Editing a nanobody against ribosomal silencing factor RsfS

The target, RsfS from Pseudomonadota: MQGTELQQFIIDQLDDAKAEDIITIDVQGKSSITDQMIICTGTSSRHLMSVADRLIEACRKNGLMPLGVEGQGISDWIVVDLGDAIVHIMQDESRRMYELEKLWS

The starting nanobody: EVQLVESGGGLVQPGGSLRLSCAASGFLFGLYIMSWVRQAPGKGLEWIGRIIFEVGTKYNPSLKSLVTISRDNSKNTLYLQMNSLRAEDTATYYCARERLGRPYPPGDLSGLDYWGQGTTVTVSS

Predicted starting complex, target first:
């Protein structure tokens, strides 16, 4: 599973987990660590953890082994590295502060 | 085990240039915000700047004209390019990792959870 199929799978999982403001950024040729970044907003530390856990479980059931997960436990920003995509699950304050979507424009 | 190892320090003449390197291991380097910090002899820590991914740099305004931070995520290496060095730039230079999970404004050293041992730069005639 890769490219647009992977993107849609991830978006579907995030939407099912009630993450808000889901966007995608194509970083092919711009980043050495992934092809795309998918950014979404959660409303609390517990919500971020739930979104991340559901995404990780869904990925594993579909043969997608996460390369890593960072930010659990201190939950304003969780990062799930799926190789061809990196998913950023953020509370609004962190999302506004780092402005990840603007770094590549 | 998280490790950060700086290198490239040494003696340089005033007006000279130097590139420092920081080799990272034990964590997913490309995902983390990385910072450079320096400490001149007998002085406090001074934040130099940080980089997020390959492109998102922020610098201490007083040092912005002297420094450029970059990284090569395929080599797990952070870089600090310094130009037009002066005696006041003599210091120990540290690379440091910013913890994920909460926001830290630029220059907030409290967000830096792992530090290298530092490399010493001496600017002298």
């Amino acid at each position: 599973m890769q490219g647009t199929e992977l993107q849609q799978f991830i978006i579907d999982q995030l939407d099912d987990a009630k993450a808000e403001d889901i966007i995608t950024i194509d970083v092919q040729g711009k980043s050495s660590i992934t092809d795309q970044m998918i950014i979404c907003t959660g409303t609390s530390s517990r919500h971020l953890m739930s979104v991340a856990d559901r995404l990780i479980e869904a990925c594993r059931k579909n043969g997608l082994m996460p390369l890593g997960v960072e930010g659990q436990g201190i939950s304003d920003w969780i990062v799930v590295d799926l190789g061809d995509a990196i998913v950023h699950i953020m509370q609004d304050e962190s999302r506004r502060m780092y402005e990840l979507e603007k770094l590549w424009s | 085990e998280v490790q950060l190892v700086e290198s490239g320090g040494g003696l340089v003449q005033p007006g000279g240039s130097l590139r420092l390197s920081c080799a990272a291991s034990g964590f997913l380097f490309g995902l983390y915000i990385m910072s450079w910090v320096r400490q001149a002899p007998g002085k406090g820590l001074e934040w130099i700047g940080r980089i997020i991914f390959e492109v998102g740099t922020k610098y201490n305004p007083s040092l912005k004209s002297l420094v450029t931070i970059s990284r090569d995520n395929s080599k797990n290496t952070l870089y600090l390019q310094m130009n037009s060095l002066r005696a006041e730039d003599t210091a120990t230079y540290y690379c440091a990792r910013e913890r994920l999970g909460r926001p830290y404004p630029p220059g907030d050293l409290s967000g830096l959870d792992y530090w290298g041992q530092g490399t010493t730069v001496t600017v002298s005639s």

The site spans strands, loops and a helical stretch of RsfS. CDR1 lies against target Gly68, Glu70, Val79 and Ile86. CDR2 meets a largely hydrophobic patch including target Met37, Leu100, Leu103 and Trp104, along with the Ser31–Ser32 loop. CDR3 reaches target Asp76, Trp77, Met97 and Tyr98. Numbering is sequential along each chain, without an antibody scheme.

All structures here, and all verdicts on whether binding rises, falls or holds, are computed rather than measured. Each candidate is made from the best binder so far, the incumbent, and compared with it.

1. Pro103Gly/Tyr104Ser edits CDR3, where the proline rests on target Asp76 and Met97 and the tyrosine's backbone hydrogen-bonds to target Tyr98. Predicted affinity is essentially unchanged, and the starting design stays. Glycine trades the packing for a backbone bond to target Asp76, while serine keeps the bond to target Tyr98, presumably because a main-chain bond needs no aromatic ring.

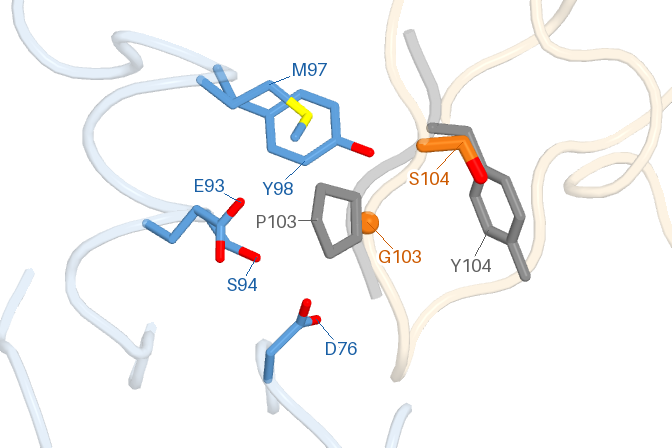
Pro103Gly/Tyr104Ser, with old side chains in gray, new ones in orange and target residues, including Asp76, Met97 and Tyr98, in blue. Only one of the repeated predictions is pictured each time, with dashes for its possible hydrogen bonds; the discussion ignores those that don't recur across predictions.

2. Leu31Met/Pro105Tyr replaces a CDR1 leucine lying against target Val79 and Ile86 and a CDR3 proline that grazes target Met97. The pair is computed to be unfavorable. Methionine additionally reaches target Ile33, and tyrosine settles against target Met97, so the contacts alone do not explain the decline.

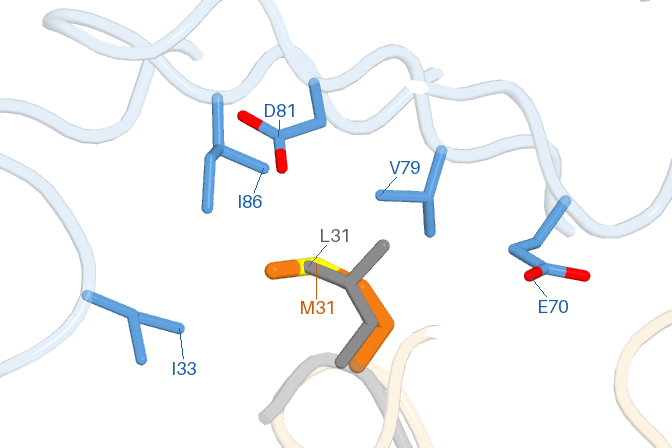
Leu31Met beside target Ile33, Val79 and Ile86.

3. Glu98Tyr/Gly101Asn alters a CDR3 glutamate that hydrogen-bonds to target Tyr98 and a glycine bonded backbone to backbone with target Asp76. Predicted affinity is higher, making this the incumbent. The new tyrosine has no stable target partner, and asparagine keeps the backbone bond. Binder Leu100 gains packing with target Gly71 and a main-chain bond to Asp76, while binder Pro103 reaches target Ser94. The loop may sit better, though neither edit can be credited alone.

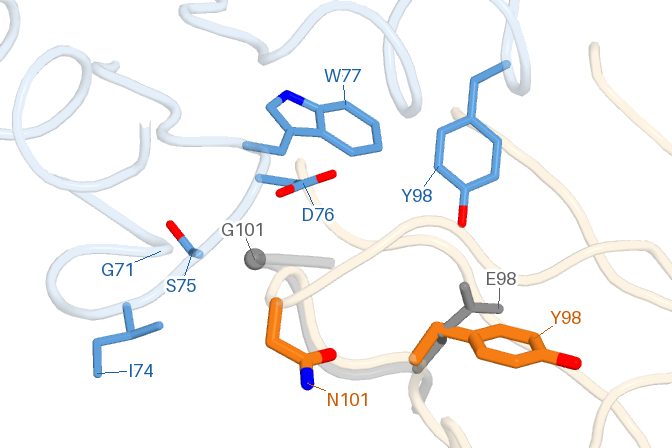
Glu98Tyr/Gly101Asn with target Gly71, Asp76, Trp77 and Tyr98.

4. Asn101Gly/Pro103Trp exchanges the asparagine bonded to the backbone of target Asp76 and the proline touching target Asp76, Glu93, Ser94 and Met97. This candidate underperforms in silico. Glycine keeps the bond and tryptophan lies on target Met97 and Tyr98, but binder Leu100 loses its recent gains. Restoring glycine may loosen the loop, although the tryptophan's share cannot be separated.

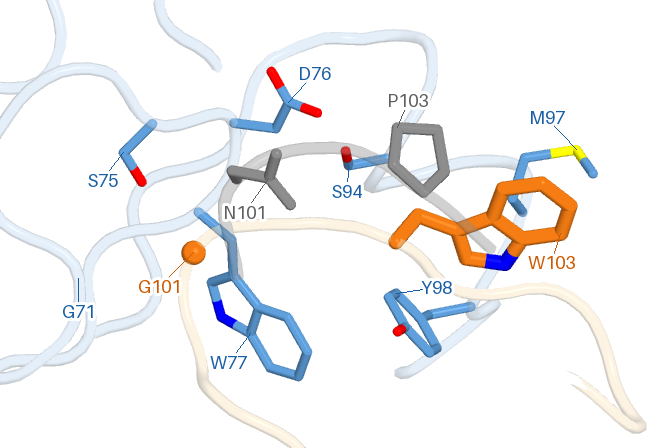
Asn101Gly/Pro103Trp near target Asp76, Ser94, Met97 and Tyr98.

5. Phe53Ala/Asn101Gly changes the CDR2 ring nestled among target Ile33, Met37, His88, Leu100, Leu103 and Trp104, plus the asparagine bonded to target Asp76. Predicted affinity is far lower. No reliable bound arrangement emerges, so new contacts cannot be assigned. Alanine probably leaves the hydrophobic pocket unfilled, though the glycine may contribute too.

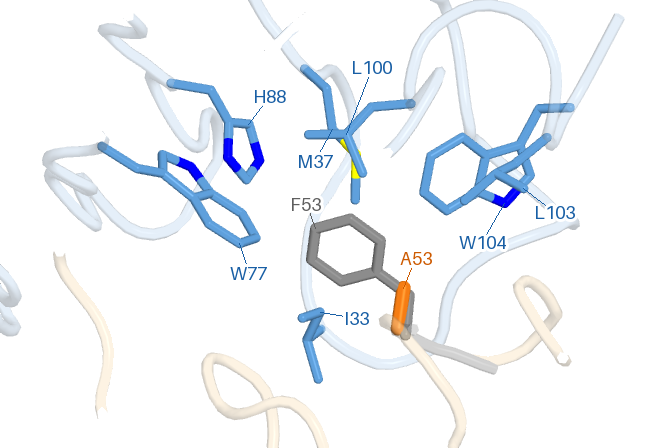
Phe53Ala among target Met37, His88, Leu100, Leu103 and Trp104.

6. Leu28Tyr/Asn101Lys swaps the same asparagine and a CDR1 leucine that touches target Gly68 and Glu70, bonding to the latter through its backbone. The edits are predicted to impair binding severely, and the nanobody cannot be placed with confidence. Either larger side chain might be hard to accommodate, but there are no dependable contacts to check.

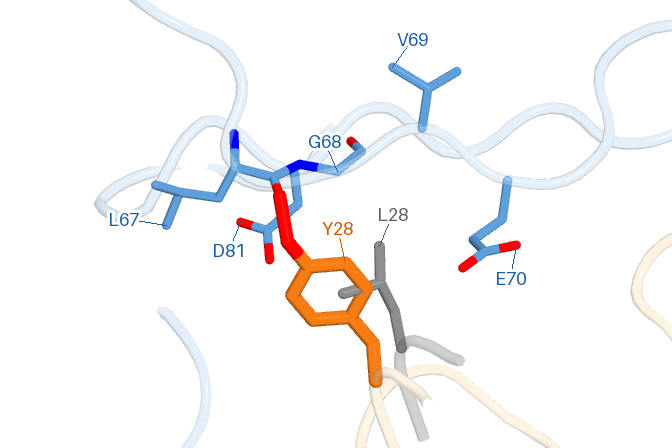
Leu28Tyr alongside target Gly68, Val69 and Glu70.

7. Glu54Ile/Pro105Phe replaces the CDR2 glutamate that hydrogen-bonds to target Ser31 and Ser32, and a proline now resting on target Met97. The result is computed to be strongly unfavorable, with no trustworthy binding geometry. Isoleucine's side chain cannot hydrogen-bond to the serines, a plausible cause, although the phenylalanine is not cleared.

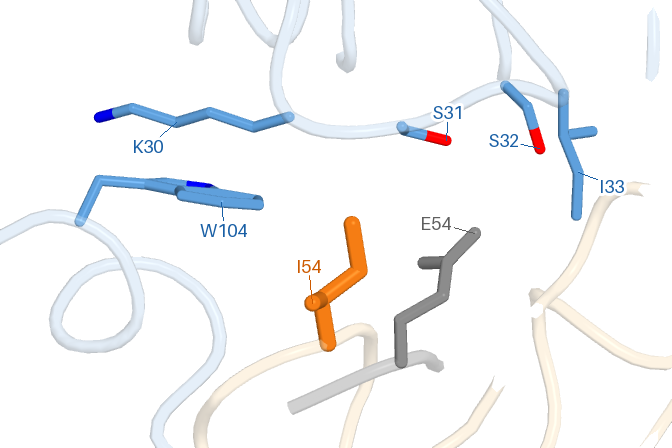
Glu54Ile next to target Lys30, Ser31 and Ser32.

8. Arg50Ala/Leu100Ile edits a CDR2 arginine that skims target Tyr98 and a CDR3 leucine that contacts target Glu70, Gly71 and Trp77 and bonds to the Asp76 backbone. The modelled interface deteriorates. Alanine has no lasting contact, and isoleucine gains target Val79 but loses Gly71 and the backbone bond. Binder Phe53 also leaves target Ile33 and Met37, suggesting that both loops shift.

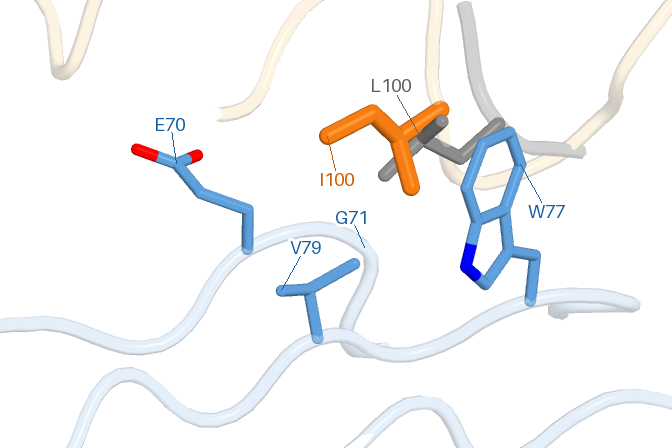
Leu100Ile with target Glu70, Gly71, Trp77 and Val79.

9. Leu31Val/Pro103Trp changes the leucine on target Val79 and Ile86 and the proline on target Asp76, Glu93, Ser94 and Met97. It outperforms the incumbent in silico and takes its place. Valine retains target Val79, while tryptophan covers target Met97 and Tyr98 and bonds through its backbone to Ser94. An indole plausibly suits those methionine and aromatic neighbours, but the same edit appears in candidate 4, so its partner edit evidently matters.

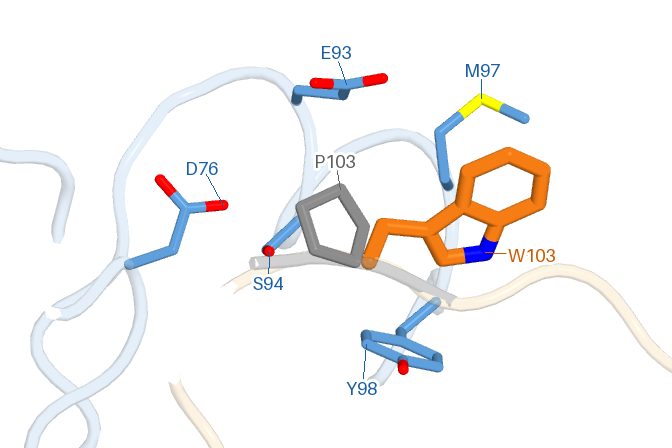
Pro103Trp beside target Ser94, Met97 and Tyr98.

10. Phe27His/Glu54Gln alters a CDR1 phenylalanine in marginal contact with target Glu70 and the glutamate bonded to target Ser31 and Ser32. Predicted affinity is lower. Histidine stays peripheral, and glutamine holds target Ser32 but lets go of Ser31. A carboxylate, accepting hydrogen bonds on both oxygens, probably spans these serines better than an amide.

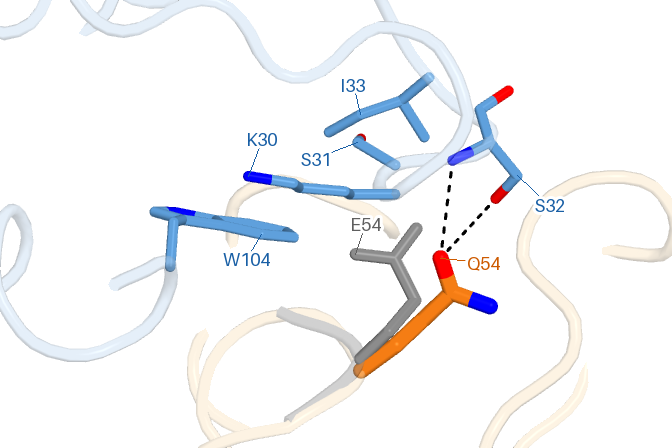
Glu54Gln near target Ser31, Ser32 and Ile33.

11. Tyr32Trp/Tyr104Lys replaces the CDR1 tyrosine that leans on and hydrogen-bonds to target Glu70, and the CDR3 tyrosine whose backbone bonds to target Tyr98. The modelled interface deteriorates sharply. Tryptophan preserves the Glu70 interactions, but lysine only brushes target Met97 and Tyr98. Binder Leu100 also loses main-chain bonds to target Asp76 and Trp77. CDR3 seems to rearrange, and its new bonds to target Ile74 and Asp76 apparently do not compensate.

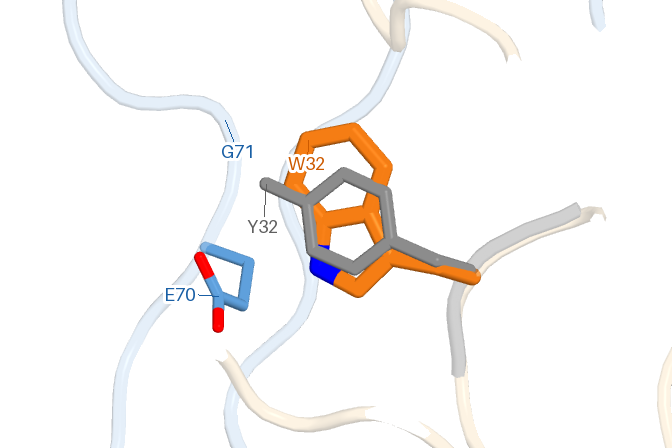
Tyr32Trp with target Glu70 and Gly71.

12. Ile52Trp/Asn101Gln edits the CDR2 isoleucine against target Tyr98 and Leu103 and the asparagine bonded to target Asp76. This is predicted to impair binding. Tryptophan adds target Trp77 and Leu100, while glutamine swaps the backbone bond for packing with target Ile74. The big ring may crowd its neighbours, since binder Ile33, Phe53 and Glu54 lose interactions with target Trp77, His88 and Ser31, respectively.

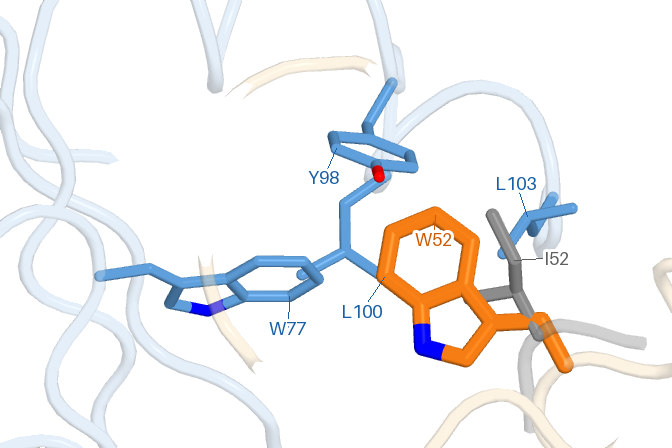
Ile52Trp among target Trp77, Tyr98, Leu100 and Leu103.

13. Ile52Val/Glu54Asn shortens both the isoleucine on target Tyr98 and Leu103 and the glutamate bonded to target Ser31 and Ser32. The candidate underperforms badly in silico. Valine keeps only target Leu103, and asparagine merely grazes target Lys30 and Trp104. Both probably lack the reach of the originals.

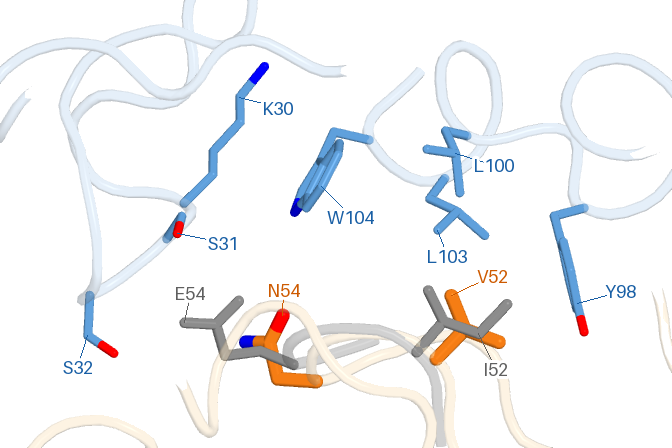
Ile52Val/Glu54Asn with target Ser31, Ser32, Tyr98 and Leu103.

14. Tyr32Phe/Trp103Lys changes the tyrosine bonded to target Glu70 and the tryptophan covering target Met97 and Tyr98. Predicted affinity is much lower. Phenylalanine still touches target Glu70 but has no hydroxyl to bond with. Lysine keeps target Met97 and forms a salt bridge with Glu93, while losing Tyr98 and the bond to Ser94. That charge pair seemingly cannot offset these losses and binder Leu100's broken main-chain bonds.

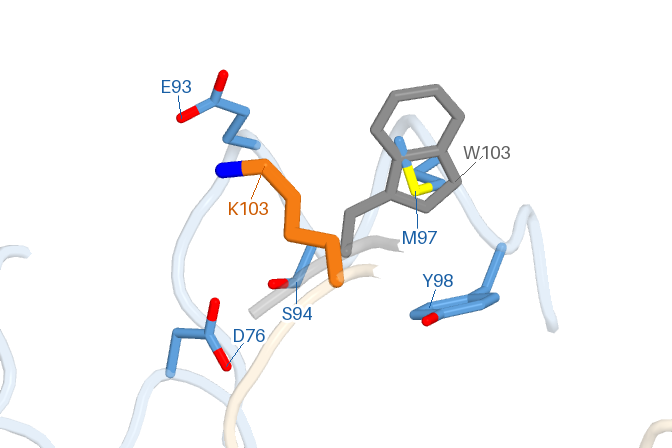
Trp103Lys near target Glu93, Met97 and Tyr98.

15. Lys58Tyr/Asn101Ser replaces a CDR2 lysine with no stable target contact and the asparagine bonded to the backbone of target Asp76. The pair is computed to be favorable and is carried forward. Tyrosine likewise finds no steady partner, whereas serine touches target Ile74, hydrogen-bonds to Asp76 and bonds through its backbone to Ser94. Binder Arg99 gains target Ile74 and framework Asn73 bonds to target Ser32, though binder Leu100 loses its main-chain bonds. Serine looks the likelier contributor, but it is not tested alone.

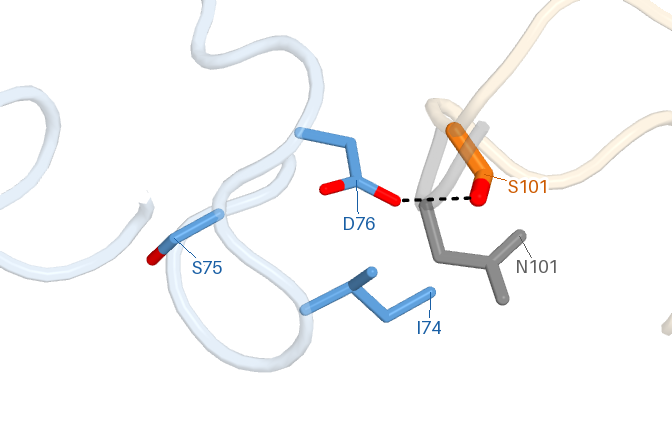
Asn101Ser beside target Ile74, Ser75 and Asp76.

16. Glu54Gln/Ser101Phe edits the glutamate at target Ser31 and Ser32 and the serine engaging target Ile74, Asp76 and Ser94. It is predicted to impair binding greatly. Glutamine hardly meets the serines. Phenylalanine lies on target Gly71 and Ser75 with a main-chain bond to Asp76, while binder Arg99 and Leu100 lose target Ile74 and Gly71, respectively. Lost hydrogen bonds in CDR2 and added bulk in CDR3 may both count.

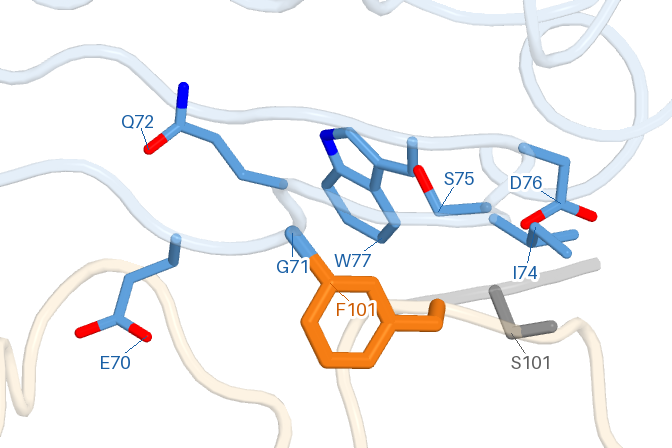
Ser101Phe with target Gly71, Ile74, Ser75 and Asp76.

17. Val55Leu/Tyr104Ala changes the CDR2 valine against target Leu103 and Trp104 and the tyrosine whose backbone bonds to target Tyr98. The modelled interface deteriorates. Leucine holds only target Trp104, and alanine preserves the backbone bond. Binder Asn73 and Ser101 lose their bonds to target Ser32 and Asp76, respectively, hinting at a shift that either edit could cause.

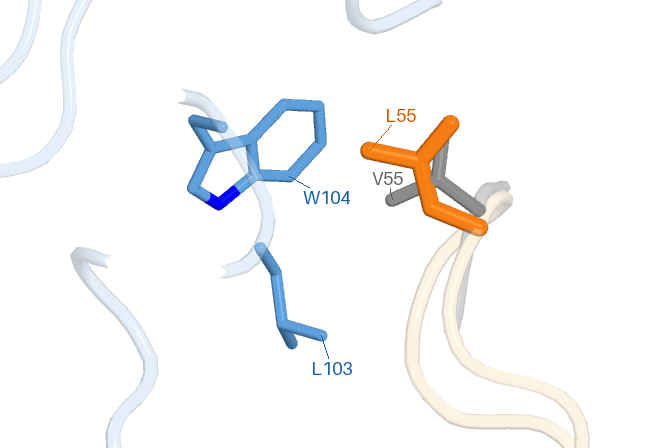
Val55Leu next to target Leu103 and Trp104.

18. Leu28Ser/Trp103Ile replaces the leucine on target Gly68 and Glu70 and the tryptophan on target Met97 and Tyr98. The combination is computed to be highly unfavorable, and the nanobody's placement becomes uncertain. Both edits remove nonpolar surface, which is a reasonable explanation, though no contacts are available to support it.

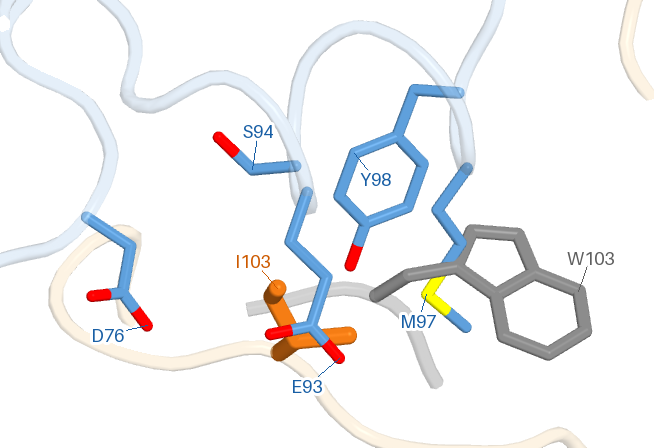
Trp103Ile near target Ser94, Met97 and Tyr98.

The best design overall is candidate 15, which carries Leu31Val/Lys58Tyr/Glu98Tyr/Gly101Ser/Pro103Trp. It far outperforms the starting nanobody in silico, and its interface is predicted with confidence.

Its sequence: EVQLVESGGGLVQPGGSLRLSCAASGFLFGVYIMSWVRQAPGKGLEWIGRIIFEVGTYYNPSLKSLVTISRDNSKNTLYLQMNSLRAEDTATYYCARYRLSRWYPPGDLSGLDYWGQGTTVTVSS

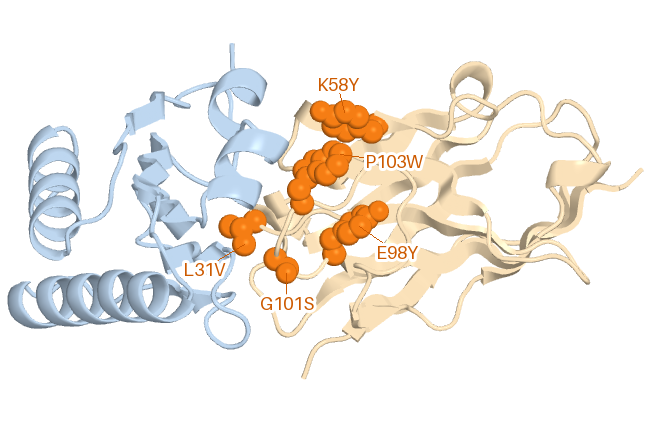
The whole final complex, with the target in pale blue, the binder in pale orange and side chains that differ from the start as orange spheres.

Because the edits come in pairs, what this target wants at any single position is an inference. In CDR2, the predictions favor an aromatic Phe53 in the pocket formed by target Met37, His88, Leu100, Leu103 and Trp104, with modest aliphatic side chains at binder positions 52 and 55. They also favor binder Glu54, whose length and carboxylate suit target Ser31 and Ser32. Every candidate replacing it has lower predicted affinity.

In CDR1, the favored arrangement has binder Leu28 on target Gly68 and Glu70, a compact Val31 on target Val79 and Ile86, and Tyr32 offering its hydroxyl to target Glu70. Binder Ile33, never edited, rests on target Trp77 and Tyr98. In CDR3, the predictions favor Leu100 against target Glu70, Gly71 and Trp77, a small polar Ser101 near target Asp76, and a broad Trp103 over target Met97 and Tyr98, with the backbone bond from binder position 104 intact.

The predictions argue against shrinking binder Phe53, removing the carboxylate of Glu54, or putting bulky side chains at binder positions 52 and 101. They also discourage chasing an extra contact or salt bridge at the expense of packing and hydrogen bonds already in place.